# Minibinder variants against amino acid adenylation protein

The target was an amino acid adenylation protein from Gammaproteobacteria, or possibly one domain of it.

Target sequence: MQLQLSASNALNKWLKADLPRLPHEPGQQVGVNKLSSDHNLMSWQVHLIDNYYRSAEKTLIVCEANSRFTYFIPLNRGLLTPDELSERLTIEWQFAFVEALETHGLVSCYDIARMLSALNDMAFKPHWIKNTDLSINGHISDAAQWVTQTLEDRNLDRLSQPLAFEIATYINSQTKSIKVNHQKQRFVPIERLLAYVQEITLPNATSNDQSDAMSNVIPLRR

Starting binder: MNEEFRKKAIEKAKEILRKNGSKKLMGIVVKEMEEKGSDNKELFKELFSILREAIDVLFGDVEE

Co-folded model of the target and the binder:
């Protein structure tokens, strides 16, 4: 399973990386490819903001291409490499996803555990591109305003991780809209991401690990 | 889960994370969640919370 991480210009600059671009179609503007997610590829638009004017404190805003499910990573001042950040992003969306599912009671603990187990078996392979999907920009902009407004209203320099989950859980439960083929589609981001994750984690979708060796319980007494 | 067991579980999880990486830790914890947490919401949440706390050290998002 491929994990495509699409870095905005601001993020690419902060990473100090020379990230590759996707091939573009003739006549298409460079670096603005439309992202999609399917059975082989999960795509996220990743953007970086200053928490306030010229702040050292930053926040990542991460938005899934199809569902528009959005989550936040509060960053300390430390600089991350692309590899370190990709490791974090492979895991962090799952925490935000579970937080939203549990808060809204959308599925059972059994269903969540099954999905997380299947996702772990999928060996997500992250890669970076330098790209901004313009169709996602409005959702990213709205999310950025949620972050900066919350920080200002509460007189904070950065989000705590619990507050970041709280904001994400709220906005992902709100009805959103996108234009597809000049038609407006309405959806709820957490519901769309859940449907996608359920589909890619179907028991017959892929793999299996039929080995019983690693499946043994970790002996607490050994 | 009492507080002492929780602290020991977190320290064990951090050791696994340092030695074996995040994918291995994730696999161990989600397997435990599936086997023991599926029918016990409190245990499920506790295991996930332990995983979160161990991973926060890796990412440097620790309260200062």
């Amino acid at each position: 399973m491929q994990l495509q991480l699409s870095a905005s210009n601001a993020l690419n600059k902060w990473l100090k990386a020379d990230l590759p671009r996707l091939p573009h179609e003739p006549g298409q503007q460079v670096g603005v490819n439309k992202l999609s997610s399917d059975h082989n590829l999960m795509s996220w638009q990743v953007h970086l903001i200053d928490n306030y004017y010229r702040s050292a404190e930053k926040t990542l805003i991460v938005c899934e291409a199809n569902s528009r499910f959005t989550y936040f990573i509060p960053l300390n001042r430390g600089l991350l490499t692309p590899d370190e950040l990709s490791e974090r992003l492979t895991i962090e969306w799952q925490f935000a996803f579970v937080e939203a599912l549990e808060t809204h009671g959308l599925v059972s603990c059994y269903d969540i555990a099954r999905m997380l187990s299947a996702l772990n078996d999928m060996a997500f392979k992250p890669h970076w591109i330098k790209n901004t999907d313009l169709s996602i920009n409005g959702h990213i902009s709205d999310a950025a305003q949620w972050v900066t407004q919350t920080l200002e209203d509460r007189n904070l320099d950065r989000l705590s991780q619990p507050l970041a989950f709280e904001i994400a859980t709220y906005i992902n439960s709100q009805t959103k809209s996108i234009k597809v083929n000049h038609q407006k589609q309405r959806f709820v981001p957490i519901e769309r991401l859940l449907a996608y994750v359920q589909e890619i984690t179907l028991p017959n979708a892929t793999s299996n690990d039929q080995s019983d060796a690693m499946s043994n319980v970790i002996p607490l007494r050994r | 889960m009492n507080e002492e067991f929780r602290k020991k579980a977190i320290e064990k999880a951090k050791e696994i994370l340092r030695k074996n990486g995040s994918k291995k830790l994730m696999g161990i914890v989600v397997k435990e969640m599936e086997e023991k947490g599926s029918d016990n919401k409190e245990l499920f949440k506790e295991l996930f919370s332990i995983l979160r706390e161990a991973i926060d050290v890796l990412f440097g998002d620790v309260e200062e």

All structures and outcomes here were computed, not measured, with binding judged by a model's assessment of each predicted interface.

## S22E and M33I

With S22E and M33I, the binder scored below the starting design, the first incumbent. Its Ser22 had hydrogen-bonded to target Glu87, whereas Glu22 set one negative charge beside another, a likely penalty. Ile33 settled against target Ala113.

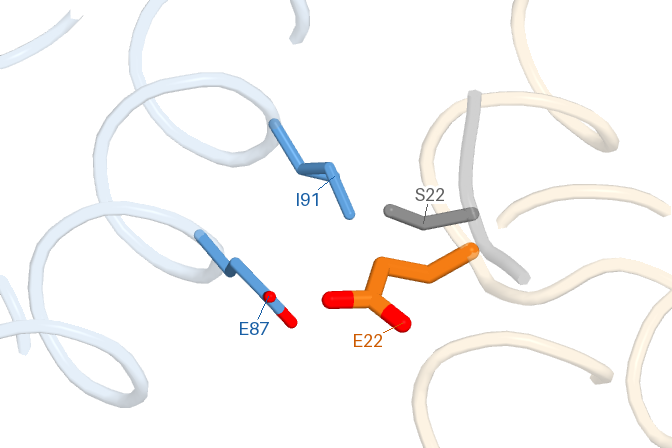
S22E near target Glu87 and Ile91, with the old side chain gray, the new orange and target residues blue. The close-ups each come from a single predicted structure, whose polar contacts are dashed; the description keeps to bonds found in a majority of the models.

## K23L and K45R

The K23L and K45R variant was expected to be a weaker binder. Leu23 reached target Ile91, Gln94 and Phe95, and Arg45 formed a salt bridge with target Glu102. However, the binder moved, losing contacts with target Glu87 and Leu116, which may have outweighed those gains.

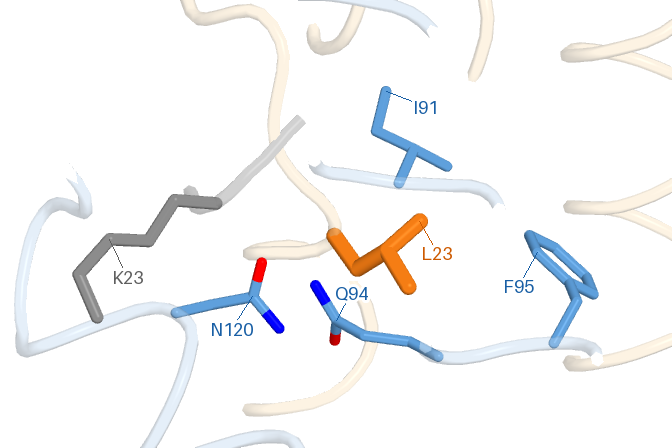
K23L with target Ile91, Gln94, Phe95 and Asn120, the old binder overlaid on the new pose.

## I28L and L58S

Combining I28L with L58S scored below the incumbent. Neither side chain at binder position 28 made lasting target contact, and Ser58 lost leucine's faint touch on target Glu87. These small differences did not explain the decline.

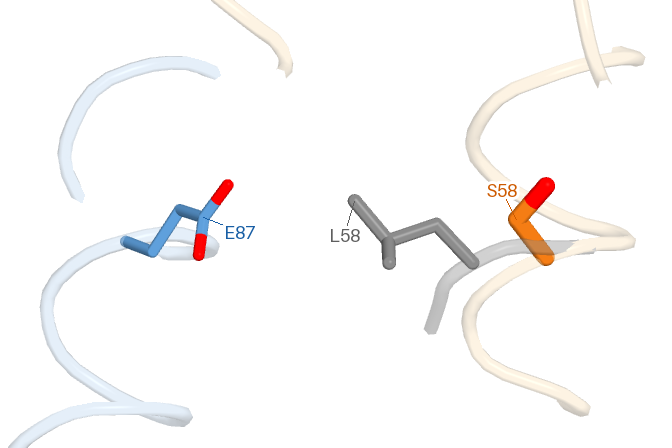
L58S beside target Glu87.

## S22N and M26E

S22N with M26E was expected to bind far more weakly, and the complex could not be modelled reliably. Binder Met26 had rested against target Ile91, Gln94 and Asn120. A carboxylate there may have been costly to bury, though Asn22 could share the blame.

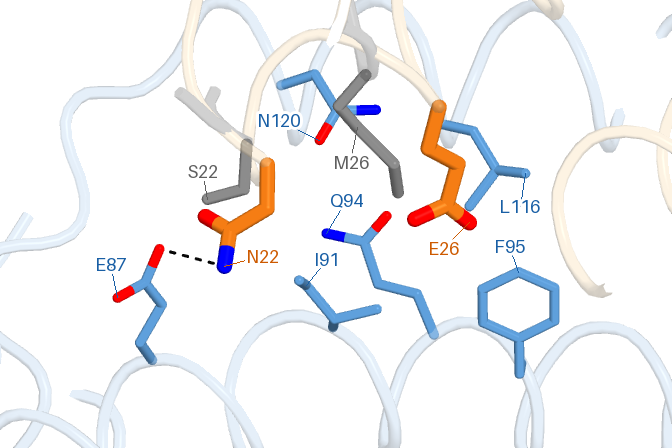
M26E and S22N with target Glu87, Ile91, Gln94 and Asn120.

## K23Y and E35A

The pair K23Y and E35A scored below the incumbent. Tyr23 lay against target Thr90, Asn120 and Phe124 but lacked lysine's hydrogen bond to the Asn120 backbone. Binder Phe44 and Lys45 also lost contacts, while position 35 stayed clear of the target.

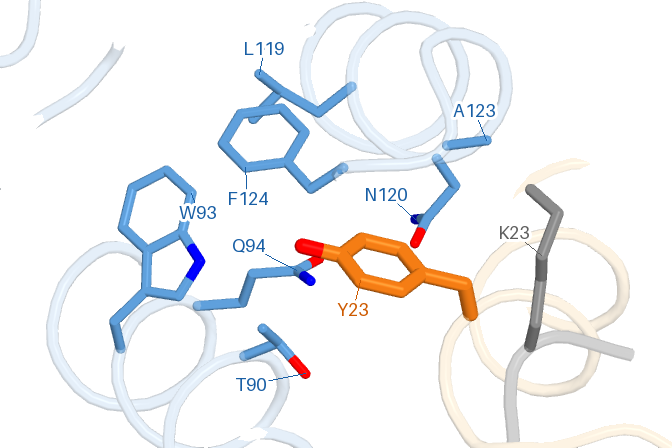
K23Y among target Thr90, Asn120 and Phe124.

## K31S and S38F

A much weaker binder was predicted for K31S with S38F. Position 31 had no persistent target contact, and Phe38 met target Tyr110 as serine had. The binder repositioned and its Glu34 and Phe44 left target Ala113, perhaps because the ring crowded that end of the interface.

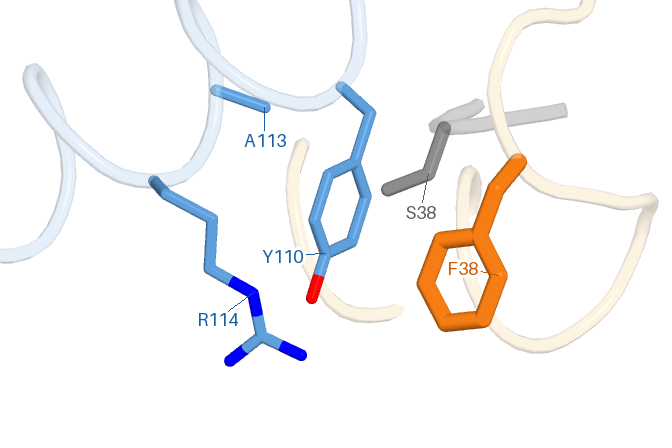
S38F near target Tyr110, Ala113 and Arg114.

## K41L and I55R

K41L and I55R together scored far below the incumbent. Leu41 loosened the contact with target Cys109. Binder Ile55 had covered target Ile91 and Phe95; Arg55 bonded to target Glu92 and Gln161 but approached the positive Arg88. In the altered pose, binder Arg52 lost its Glu92 salt bridge, suggesting that the arginines competed.

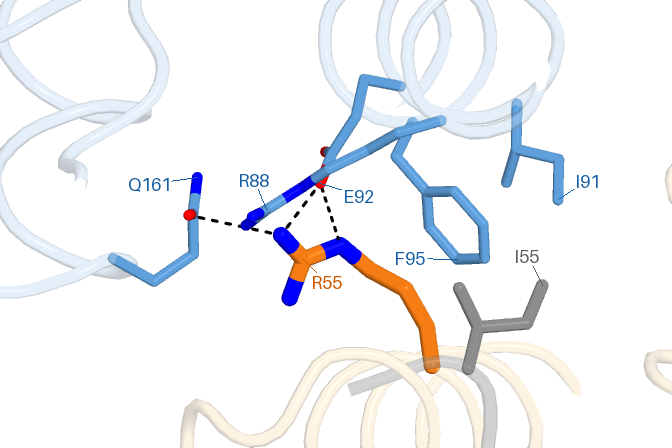
I55R with target Arg88, Ile91, Glu92, Phe95 and Gln161.

## L51F and R52E

The variant carrying L51F and R52E was expected to be a far weaker binder, and its placement was uncertain. Both original residues had touched target Phe95, and Arg52 had paired with target Glu92. Reversing that charge plausibly introduced repulsion, while Phe51 may have been too bulky.

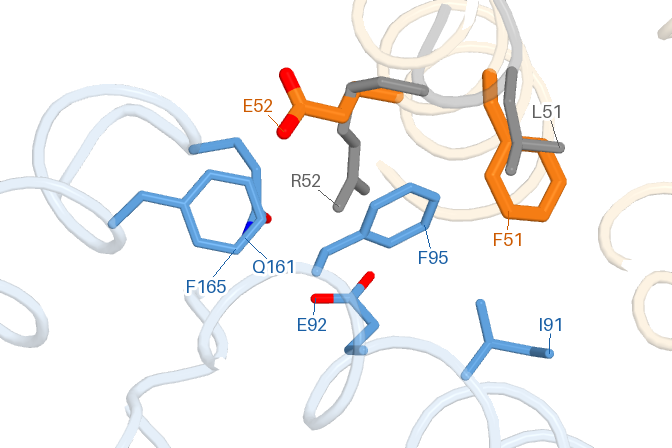
R52E and L51F near target Glu92, Phe95 and Phe165.

## K12N and V30I

K12N with V30I scored above the incumbent and replaced it. Ile30 kept valine's contacts with target Leu116 and Ser117, and its extra carbon may have filled the space better. Binder Glu34 gained contact with target Tyr110, although Ser22 lost its hydrogen bond. Asn12 did not engage the target, but its contribution could not be excluded.

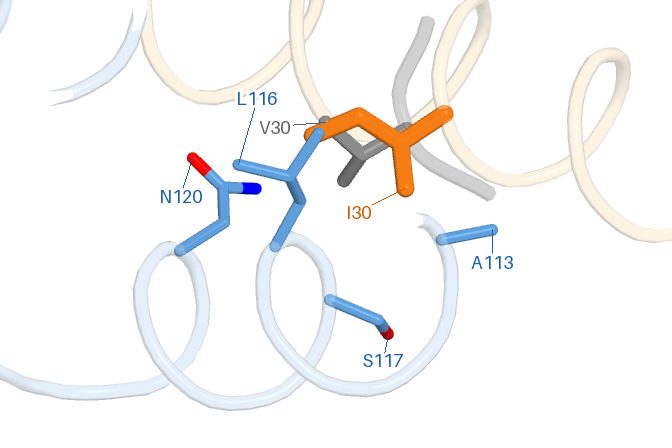
V30I with target Ala113, Leu116, Ser117 and Asn120.

## I30G and L51A

Introducing I30G and L51A gave a weaker predicted binder than the new incumbent. Gly30 only grazed target Leu116 and Ser117, Ala51 nearly lost target Phe95, and the binder shifted. Both changes removed nonpolar surface, probably loosening the fit.

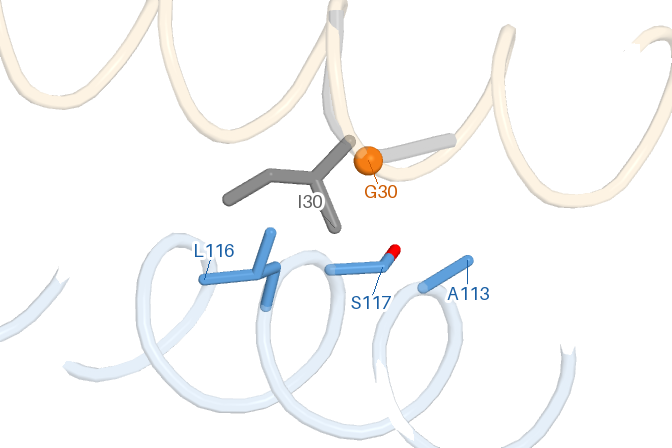
I30G near target Ala113, Leu116 and Ser117, the old binder overlaid on the new pose.

## F44L and V62L

F44L plus V62L scored far below the incumbent. Binder Phe44 had spanned target Glu102, Cys109 and Ile112, whereas leucine retained only Cys109. Position 62 stayed off the target, so reduced coverage without a compensating interaction was the likelier cause.

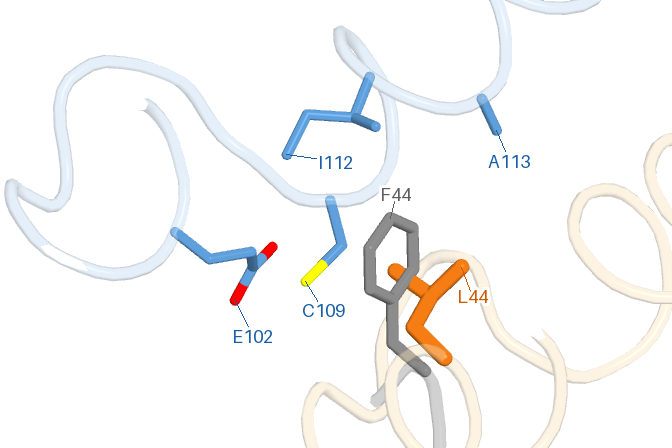
F44L with target Glu102, Cys109, Ile112 and Ala113.

## F59D and D61N

With F59D and D61N, binding was expected to be much weaker. The salt bridge to target Arg88 passed from binder position 61 to Asp59, but phenylalanine's contact with target Ile91 disappeared. The relocated ion pair apparently could not replace that nonpolar packing.

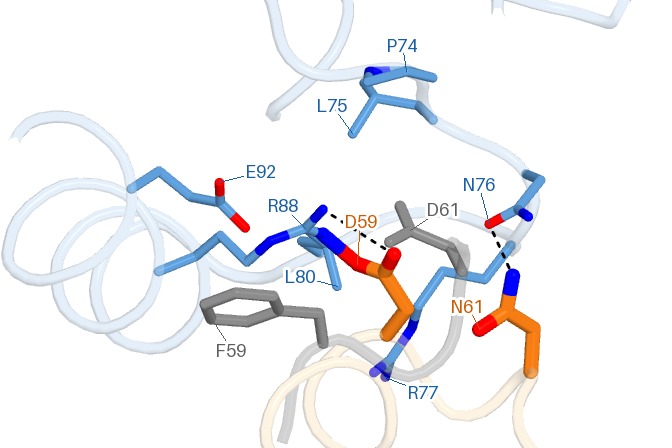
F59D and D61N near target Asn76, Arg88 and Glu92.

## E34Y and S38W

The E34Y and S38W variant scored below the incumbent. Tyr34 added target Arg114 to its neighbours, and Trp38 stayed against target Tyr110. The larger rings brought no net benefit, and binder Lys23 lost its hold on target Asn120.

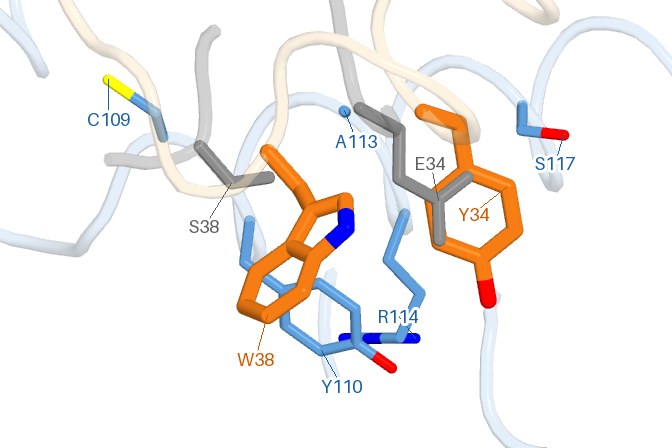
E34Y and S38W with target Tyr110, Ala113 and Arg114.

## I30M and S38I

I30M with S38I was expected to be a weaker binder. Met30 reached target Ala113 as well as Leu116 and Ser117, but Ile38 merely brushed target Tyr110, and the binder sat differently. Flexible methionine or branched isoleucine may have fitted less well than its predecessor.

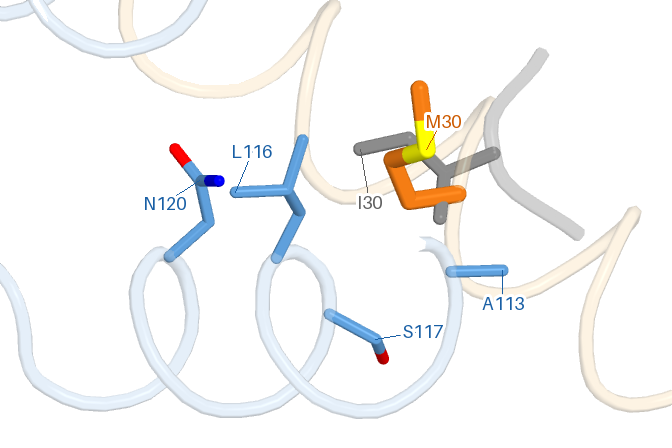
I30M among target Ala113, Leu116, Ser117 and Asn120.

## M33I and L51K

M33I, now paired with L51K, scored far below the incumbent. Ile33 gave up methionine's faint contacts with target Ala113 and Leu116, and Lys51 largely withdrew from target Phe95. Like phenylalanine and alanine before it, lysine seemed a poor substitute for leucine's size and nonpolar shape.

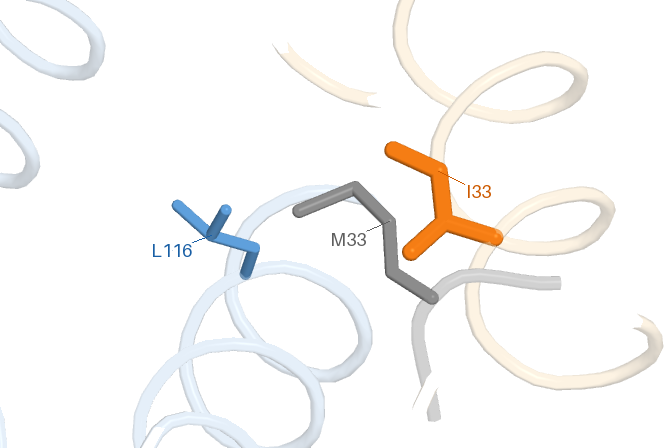
M33I beside target Leu116.

## E34N and E63L

Weaker binding was predicted for E34N with E63L. The shorter Asn34 kept target Ala113 but lost Tyr110, while Leu63 could not maintain glutamate's salt bridge to target Arg158. Either loss might have mattered.

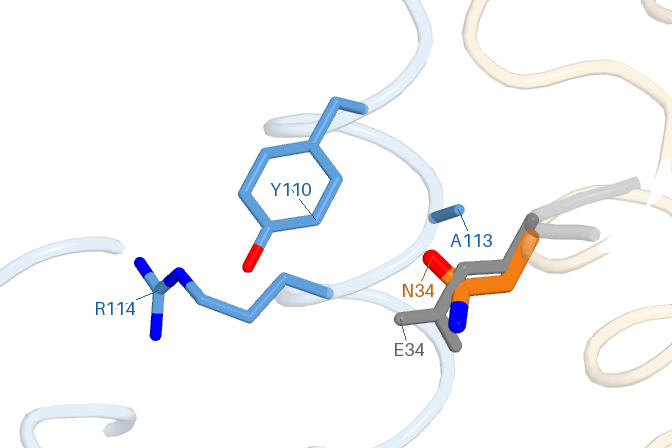
E34N near target Tyr110, Ala113 and Arg114.

## F44Q and F48Y

F44Q and F48Y scored about level with the incumbent, which stayed. Gln44 covered less surface than phenylalanine but hydrogen-bonded to the backbone of target Cys109. Tyr48 preserved the contacts with target Phe95 and Val98, reached Leu116 and hydrogen-bonded to Gln94. These gains may have offset the lost packing.

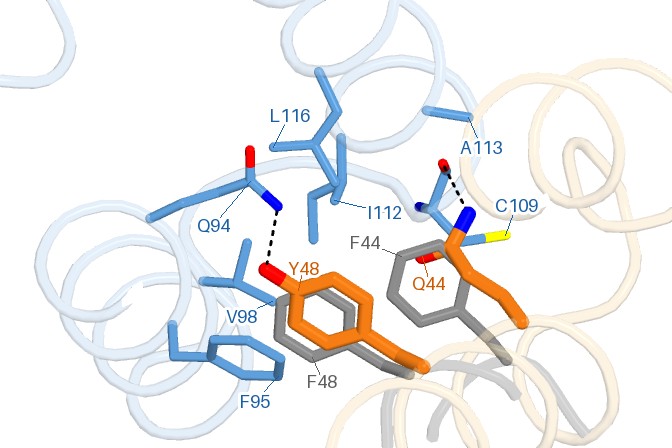
F48Y and F44Q with target Gln94, Phe95, Val98, Cys109 and Leu116.

## F5E and G27K

The variant with F5E and G27K was expected to be a stronger binder and became the incumbent. Glu5 lightly touched target Pro219, and Lys27 skimmed target Asn120 and Asp121, possibly benefiting from the latter's opposite charge. The pose changed, and the binder engaged the target's C-terminal tail: Met1 met Ile218, Lys8 met Pro219, and Asn12 hydrogen-bonded to the Val217 backbone. This added surface may explain the gain, though neither change was tested alone.

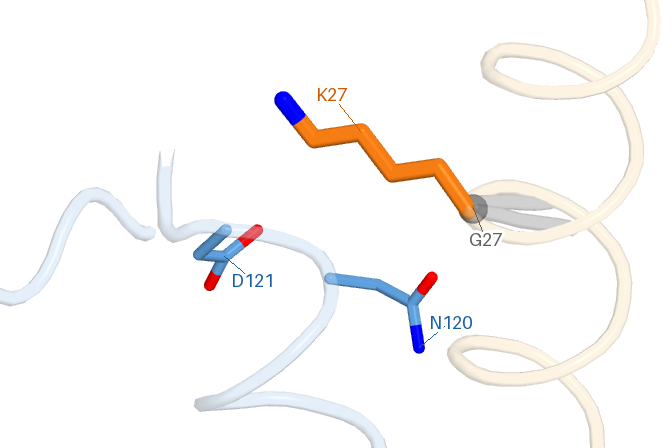
G27K near target Asn120 and Asp121, the old binder overlaid on the new pose.

## What the target wants from a binder

The best design carried F5E, K12N, G27K and V30I. It scored far above the start, with a confidently predicted interface.

Final binder: MNEEERKKAIENAKEILRKNGSKKLMKIVIKEMEEKGSDNKELFKELFSILREAIDVLFGDVEE

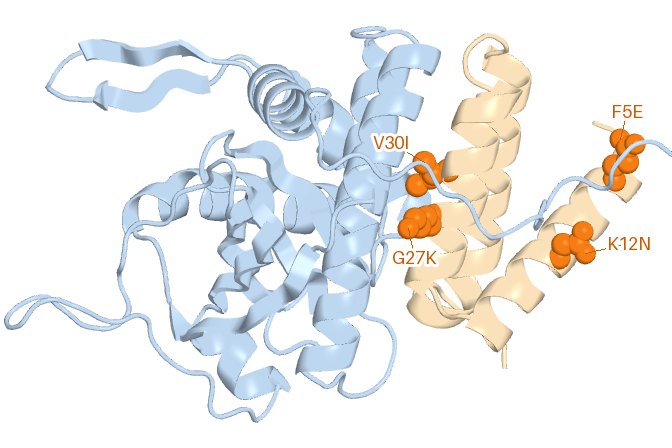
The final complex, with the target pale blue, the binder pale orange and changed side chains as orange spheres.

Because changes came in pairs, individual preferences are inferences. The predictions favored a nonpolar centre: binder Met26, Phe48, Leu51, Ile55 and Phe59 over the target patch formed by Ile91, Phe95 and Val98, with Ile30 against target Leu116. Binder Phe44 suited target Cys109 and Ile112, although glutamine was tolerated there alongside Tyr48.

Around that centre, they favored a positive binder Arg52 opposite target Glu92, a small Ser22 beside target Glu87, and Glu34 and a small Ser38 near target Ala113 and Tyr110. In the best model, binder Lys31 paired with target Asp121 and Asp61 with Arg158, while Asn12 and Glu32 offered hydrogen bonds to the backbone of the target's tail.

The predictions disfavored charges at binder positions 26, 51, 55 and 59, acids facing target Glu87 or Glu92, bulky residues at binder position 38, and truncation at 30 and 51.